A phenylalanine in a surface loop of thioredoxin from Methanocaldococcus jannaschii was the most distinctive residue of the site, an aromatic ring beside a short helix. A 92-residue minibinder was varied against this target. Every structure and binding effect described here was computed, and none was measured.

Target sequence: MVRVMVVIRIFGTGCPKCNQTYENVKKAVEELGIDAEIVKVTDVNEIAEWVFVTPGVAFDDVIVFEGKIPSVEEIKEELKSYLEGK

Starting binder: SSPPAARAFRERFLRIVDENVPAAHARELAVEIFDQVMRDGGLSGLTVDQFERIALSVADAHRREFPEEADDDIEDVVIAGIALHREFLASQ

Computed backbone of the complex, before any changes:
Amino acid sequence: MVRVMVVIRIFGTGCPKCNQTYENVKKAVEELGIDAEIVKVTDVNEIAEWVFVTPGVAFDDVIVFEGKIPSVEEIKEELKSYLEGK
Amino acid sequence: SSPPAARAFRERFLRIVDENVPAAHARELAVEIFDQVMRDGGLSGLTVDQFERIALSVADAHRREFPEEADDDIEDVVIAGIALHREFLASQ
């Protein structure tokens, strides 16, 4: 059975702020050495099911960032906390 | 929807846009979306898909008027509106 440690969703329509968020998430995942599935959610109606403002980031079903580009270090801190409480 | 509920929706929509969307005419876009929604059936009379279509149509016209504004900003206004409409319908 193959299982990732977390599914990370990034909410944004493919804009520069959303691309930067994606790169920061990739780097955070790489630096922590964790097994994560990173999914971009780009459809406006689907994004609106999760957040009021972009960029948004969710770990599994939990929104952890909304309306800002989180830094690599912020993402790493939240990932560590999330995975330790999981 | 009742006039107080429609007013509350508008106030919250404009507040989210004012606080989060930097484009110079973002507030104007939100007003135009709300006004068109109210003309076309109101908050209770539209499905989320119908709201989305109205919002995207108004946003397209806005892009033609203000082509210098970032697509991100226009899309954020639309997303906020749709999210609020989903919330409104869920509360009915």

In the starting model, binder helix 4 ran across the target's helix (V44 to E49) and the loops around target F52 and T13. Helix 1 placed I16 against target F52 and N20 against target V53, while helix 3 reached target N45. Each variant was built on the running best, initially this starting binder.

## Variant 1: A83->I, R86->N

In binder helix 4, A83 sat against target A48 and F52, and R86 formed a salt bridge with target E49. The variant's predicted affinity sank far below the running best, and both swaps were dropped. No reliable complex emerged. A branched isoleucine may have overfilled the alanine's space, but its effect could not be separated from losing the arginine.

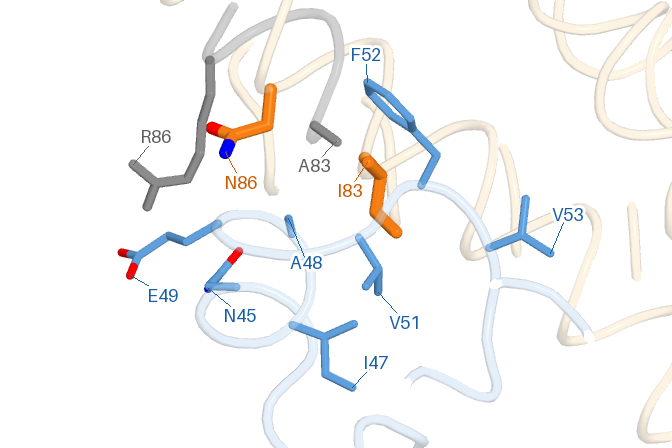
A83->I and R86->N near target A48, E49 and F52, with old side chains gray, new ones orange and target residues blue. Here and below, any dashes link polar atoms that lie close in one sampled model; only those that persist from model to model count as bonds in the text.

## Variant 2: D76->Q, A80->W

Binder D76 paired with target K17 and hydrogen-bonded to T54, while A80, a turn along helix 4, grazed target F52. In silico, affinity declined steeply, and neither swap was kept. The binder could not be placed with confidence. Tryptophan was plausibly too large for a position facing the target loop.

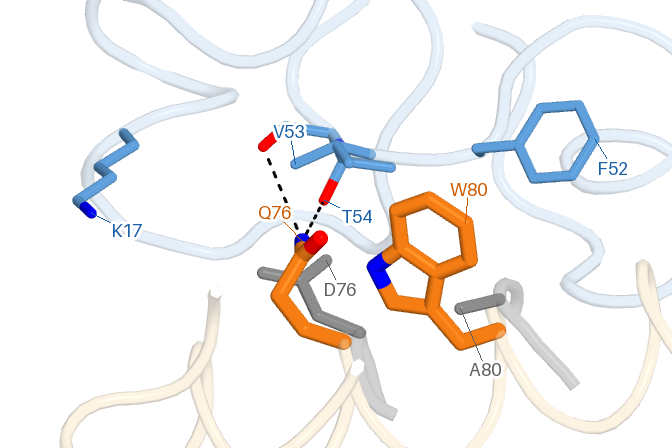
D76->Q and A80->W with target K17, F52, V53 and T54.

## Variant 3: N20->V, E75->L

Binder N20 in helix 1 touched target V53, and E75 in helix 4 hydrogen-bonded to target T13. Introduced together, the swaps left predicted affinity about the same, and the running best stood. Both new side chains kept their neighbors, though leucine gave up the hydrogen bond. Nonpolar contact may have compensated, as may new hydrogen bonds from binder D49 and E52 to target N45.

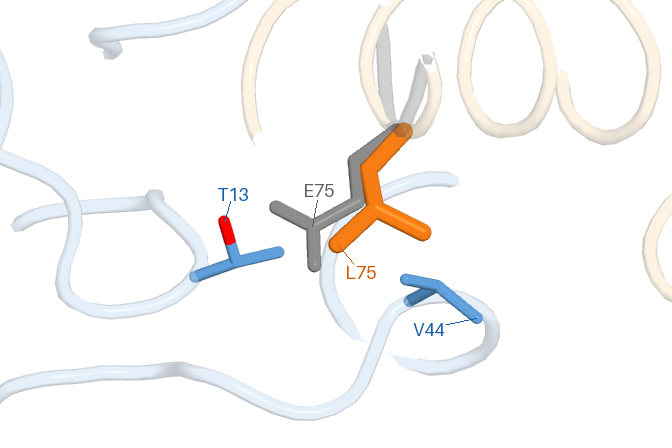
E75->L with target T13 and V44.

## Variant 4: R12->Y, N20->Q

Both positions lay in binder helix 1, where R12 brushed target F52 and N20 met target V53. What the pair did was sharply reduce predicted binding, so it was discarded. Without a dependable bound structure, no contacts explained the loss. The tyrosine ring or the longer amide might have crowded the target loop.

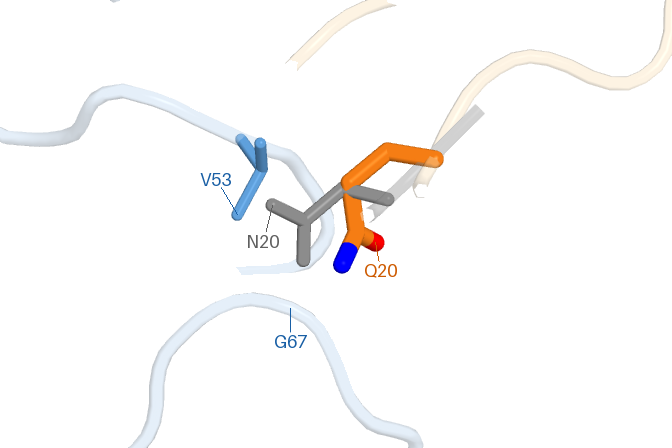
N20->Q with target V53 and G67.

## Variant 5: D72->S, E75->D

Early in binder helix 4, D72 lay against target C15 and K17, and E75 hydrogen-bonded to target T13. Predicted effect: favorable for binding, making this the running best. S72 retained contact with target C15, and D75 touched both T13 and V44. Shorter side chains may have fitted this edge more comfortably, though neither swap was tested alone.

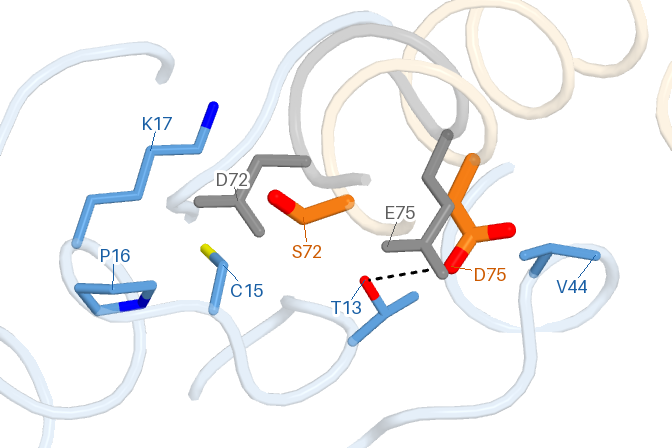
D72->S and E75->D with target T13, C15, K17 and V44.

## Variant 6: S72->R, V78->F

On binder helix 4, S72 touched target C15 and V78 only skimmed target V44. Placed in the running best, the swaps seemed unfavorable to computed binding and were left behind. R72 reached target C15 and P16, but F78 gained nothing on V44. Binder D76 lost its salt bridge to target K17, and contacts with target T13 and N45 lapsed, suggesting that added bulk had shifted the binder.

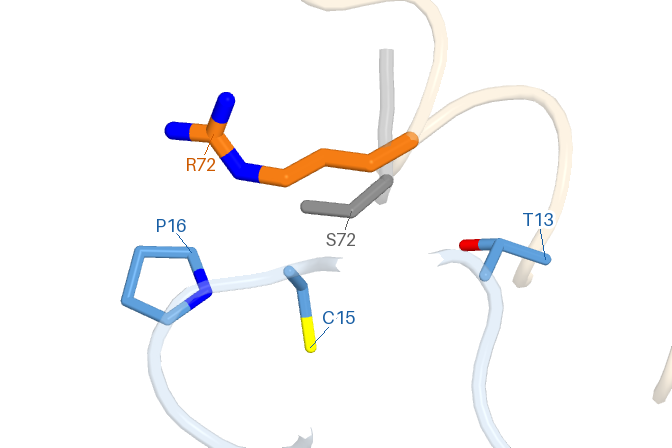
S72->R with target T13, C15 and P16.

## Variant 7: E52->A, S72->D

Binder E52 in helix 3 leaned on target N45, and binder S72 on target C15. Predicted affinity stayed roughly level with the running best, which was retained. D72 still met target C15, while A52 hardly reached N45. Binder L56 took over from D75 against target V44, and binder R86 lost its salt bridge, so small gains and losses may have cancelled.

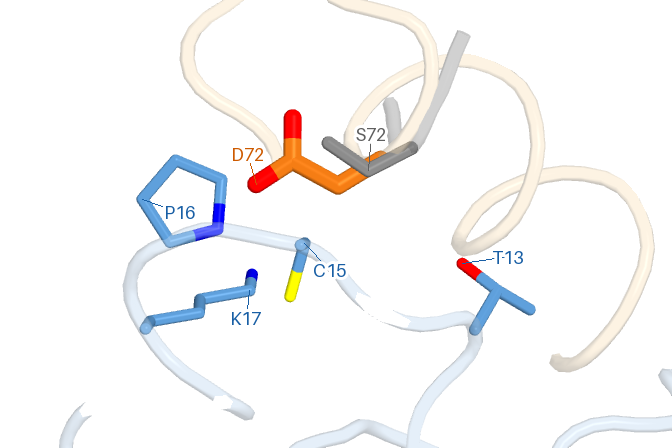
S72->D with target T13, C15, P16 and K17.

## Variant 8: H62->F, D76->Q

Binder H62 in helix 3 had no lasting target contact, whereas D76 engaged target K17 and T54. In silico, affinity was on par with the running best, and the variant was not adopted. F62 stayed off the interface. Q76 touched target V53 and hydrogen-bonded to T54 and the backbone of F52 and T54, perhaps offsetting the lost salt bridges to target K17 and E49 and the lost C15 contact.

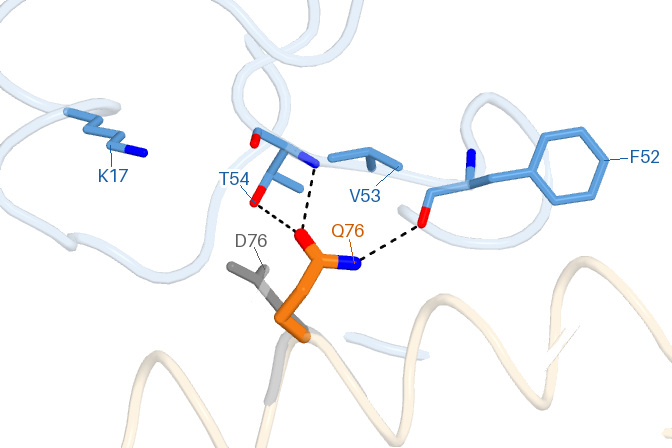
D76->Q with target K17, F52, V53 and T54.

## Variant 9: E52->A, A83->G

Binder E52 contacted target N45, and the methyl of binder A83 nestled against target A48 and F52. Once introduced, the swaps compromised predicted affinity and were rejected. Both positions nearly lost touch with the target, and binder R86 lost its salt bridge. Glycine was the likelier cause, since it removes packing and destabilizes helices, and E52->A had been tolerated in variant 7.

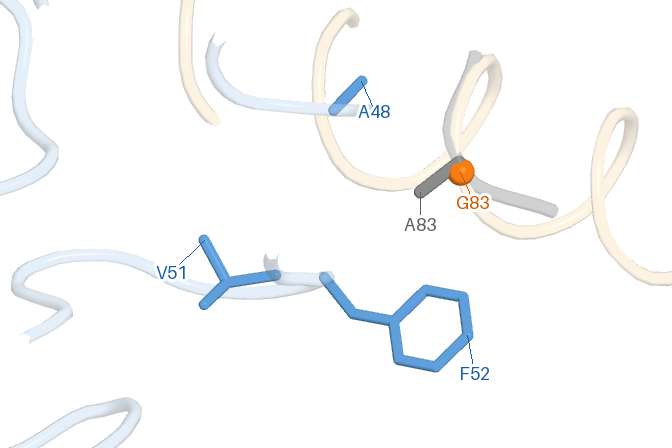
A83->G with target A48, V51 and F52.

## Variant 10: V31->E, E87->Q

Binder V31 in helix 2 made no consistent target contact, and E87 in helix 4 rested on target F52. What the swaps did, basically, was leave modelled binding as it was, and neither was carried forward. E31 found no partner, and Q87 still met the ring, suggesting that this contact did not need a charge.

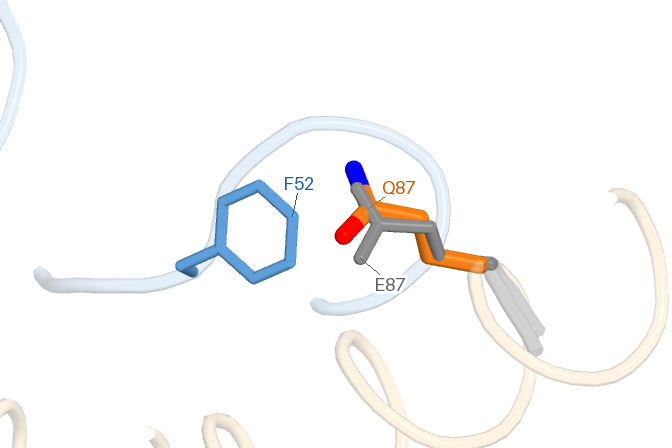
E87->Q with target F52.

## Variant 11: I79->V, L84->F

Midway along binder helix 4, I79 fitted among target V44, I47 and A48, while L84 flanked target F52. Predicted effect: strongly unfavorable for binding, so the running best held. Both replacements kept the same neighbors, so the contacts did not explain the drop. Valine may have underfilled the hydrophobic patch, or phenylalanine may have sat awkwardly against the target's ring.

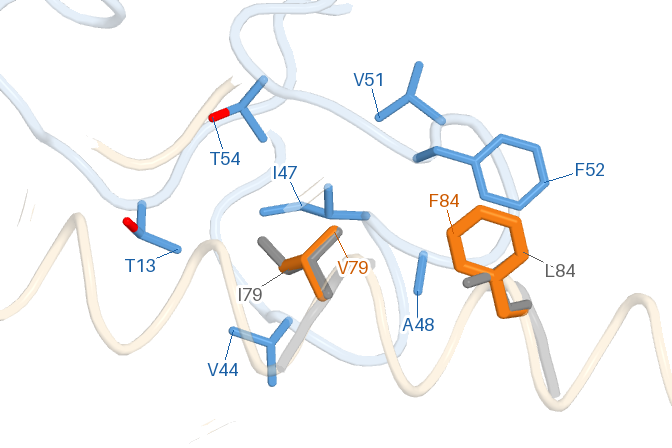
I79->V and L84->F with target V44, I47, A48 and F52.

## Variant 12: D75->L, D76->H

Binder D75 touched target T13 and V44, and D76 bonded with target K17 and T54. In the running best, these swaps seemed inconsequential for predicted binding and were not retained. L75 kept the same partners, while H76 lay against target V53 and T54 and hydrogen-bonded to the T54 backbone. Neither negative charge appeared essential.

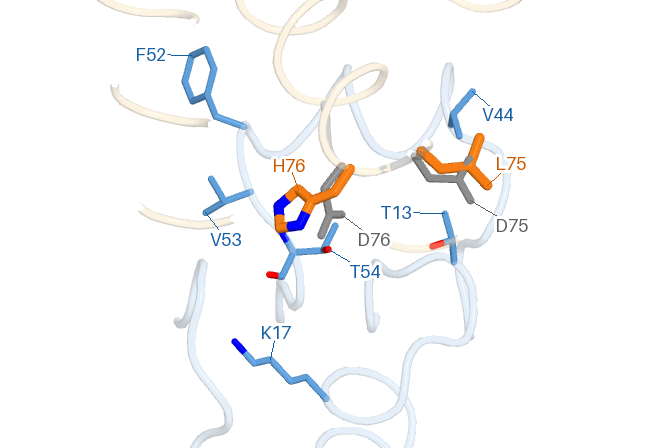
D75->L and D76->H with target T13, K17, V44, V53 and T54.

## Variant 13: S1->P, A83->G

S1, in the binder's terminal loop, had no stable target partner, while A83 met target A48 and F52. Predicted affinity fell below the running best, and the pair was dropped. P1 remained unengaged, G83 scarcely reached the target, and binder D76 lost its salt bridge. This second decline with glycine strengthened the inference that the alanine methyl mattered.

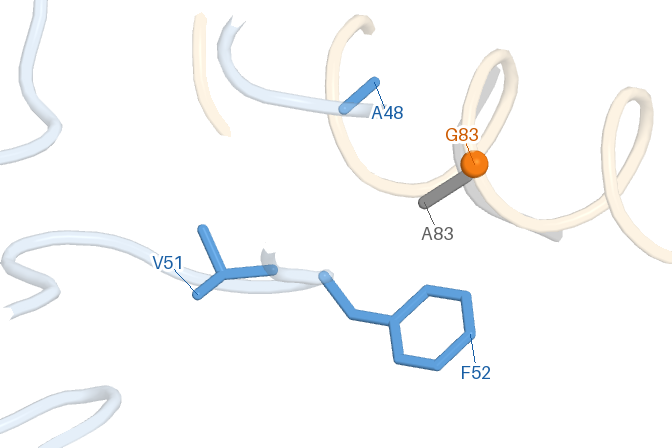
A83->G with target A48, V51 and F52.

## Variant 14: E52->A, D76->Q

Binder E52 touched target N45, and D76 held its salt bridge to target K17 and hydrogen bond to T54. In silico, affinity improved, and this became the running best. A52 largely withdrew from target N45, and binder R86 lost its salt bridge. Q76 again touched target V53 and bonded to T54 and the backbone of F52 and T54. An amide both donates and accepts hydrogen bonds, which probably suited that backbone. Each swap had earlier appeared in a neutral pair, however, so the gain belonged to the combination.

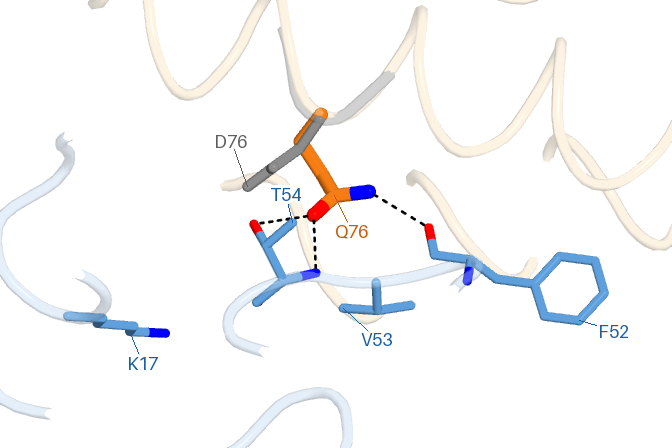
D76->Q with target K17, F52, V53 and T54.

## Variant 15: Q76->V, I79->F

Binder Q76 bonded to the target loop at F52 and T54, and I79 sat among target V44, I47 and A48. Introduced into the binder, the swaps severely compromised predicted affinity and were discarded. The model gave no trustworthy binding arrangement. Valine has no side-chain hydrogen bonds to offer and phenylalanine may have overfilled the patch, so either could have been responsible.

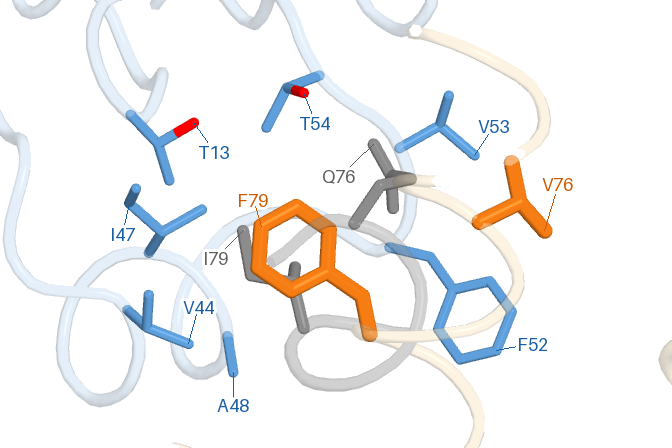
Q76->V and I79->F with target V44, I47, A48, F52 and T54.

## Variant 16: E32->R, A80->S

Binder E32 in helix 2 had no persistent target contact, and A80 lightly touched target F52. What the pair did was leave computed binding essentially unchanged, so the running best stayed. R32 did not engage the target. S80 hydrogen-bonded to the backbone of target F52, but binder I16 lost contact with that residue, possibly an even trade.

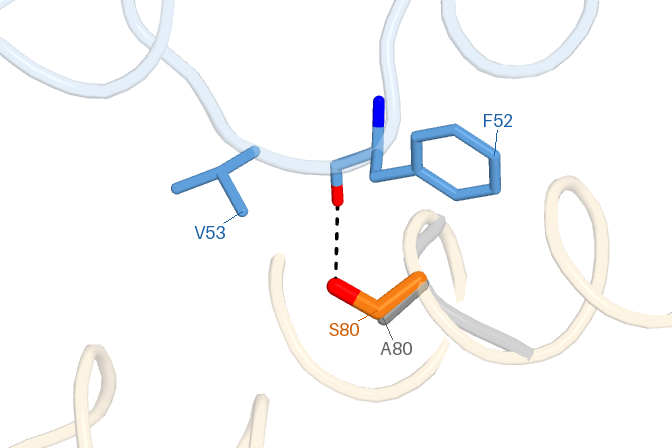
A80->S with target F52 and V53.

## Variant 17: E32->R, L56->H

Binder E32 lay outside the interface, and L56 in helix 3 only grazed target V44 and N45. Predicted effect: slightly favorable for binding, and both swaps entered the running best. H56 settled against target V44 and hydrogen-bonded to N45. Binder V78 also met target V44, and R86 regained its salt bridge with target E49. Histidine, offering a flat face and polar nitrogens, was the likelier contributor, although it was not tested alone.

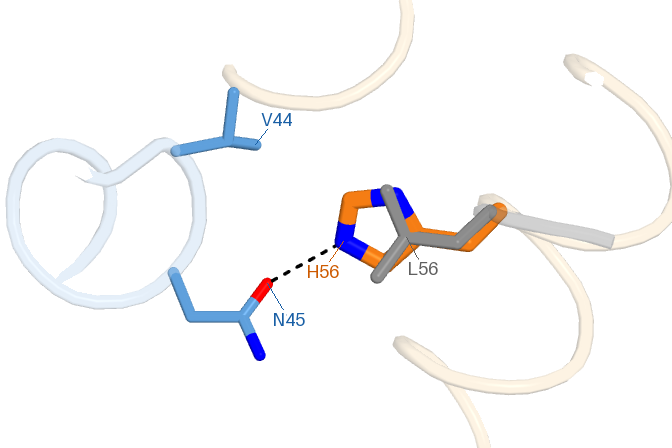
L56->H with target V44 and N45.

## Variant 18: H56->Q, I79->S

Binder H56 engaged target V44 and N45, and I79 covered target V44, I47 and A48. Placed in the running best, the swaps seemed highly unfavorable to predicted binding and were rejected. Q56 lost regular contact, S79 hardly reached the patch, and binder D75 and Q76 lost hydrogen bonds to target T13 and F52, respectively. A small polar residue on that nonpolar surface, together with the loss of histidine, probably loosened the wider interface.

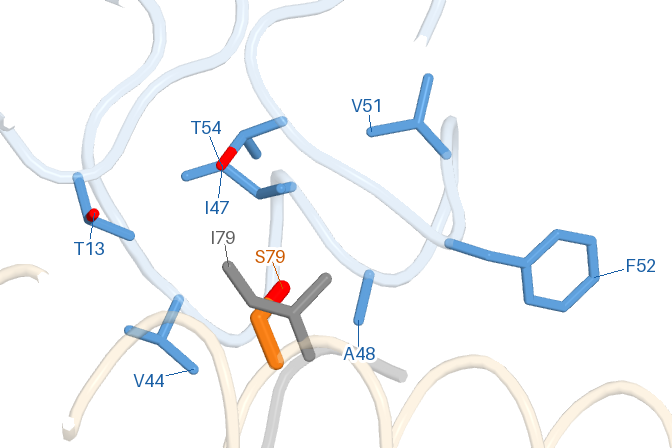
I79->S with target T13, V44, I47, A48 and F52.

## The overall best

Variant 17 ranked highest, with predicted binding far better than the start and a confidently modelled interface. It carried E32->R, E52->A, L56->H, D72->S, E75->D and D76->Q.

Final binder: SSPPAARAFRERFLRIVDENVPAAHARELAVRIFDQVMRDGGLSGLTVDQFARIAHSVADAHRREFPEEADSDIDQVVIAGIALHREFLASQ

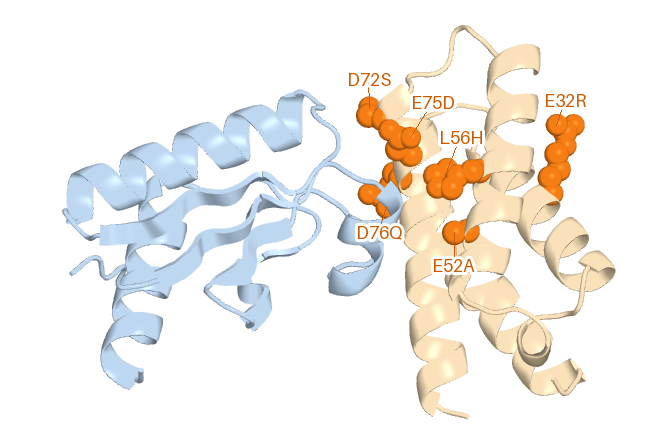
The whole final complex, with the target pale blue, the binder pale orange and side chains that differ from the start as orange spheres.

## What the target wanted

The predictions favored a helix with a closely fitted nonpolar center: binder I79 on target V44, I47 and A48, I82 on target A48, and a small A83 between target A48 and F52. Binder I16 and L84 flanked the target's ring. Every variant that changed I79 (to V, F or S) or A83 (to I or G) fared worse, although each carried a second swap.

Around that center, the predictions favored polar side chains of suitable reach: glutamine at binder 76 for the backbone of target F52 and T54, paired with alanine at binder 52, and short residues at binder 72 and 75 beside target C15 and T13. More tentatively, they favored histidine at binder 56 for target V44 and N45. Salt bridges seemed less important, since an improved variant lacked those to both target K17 and E49, and binder positions 75 and 87 tolerated losing their charge.

The predictions argued chiefly against resizing binder 79 or 83. They also gave reason for caution with added bulk nearby, since binder W80, F84, Y12 with Q20, and R72 with F78 all appeared only in poorer variants.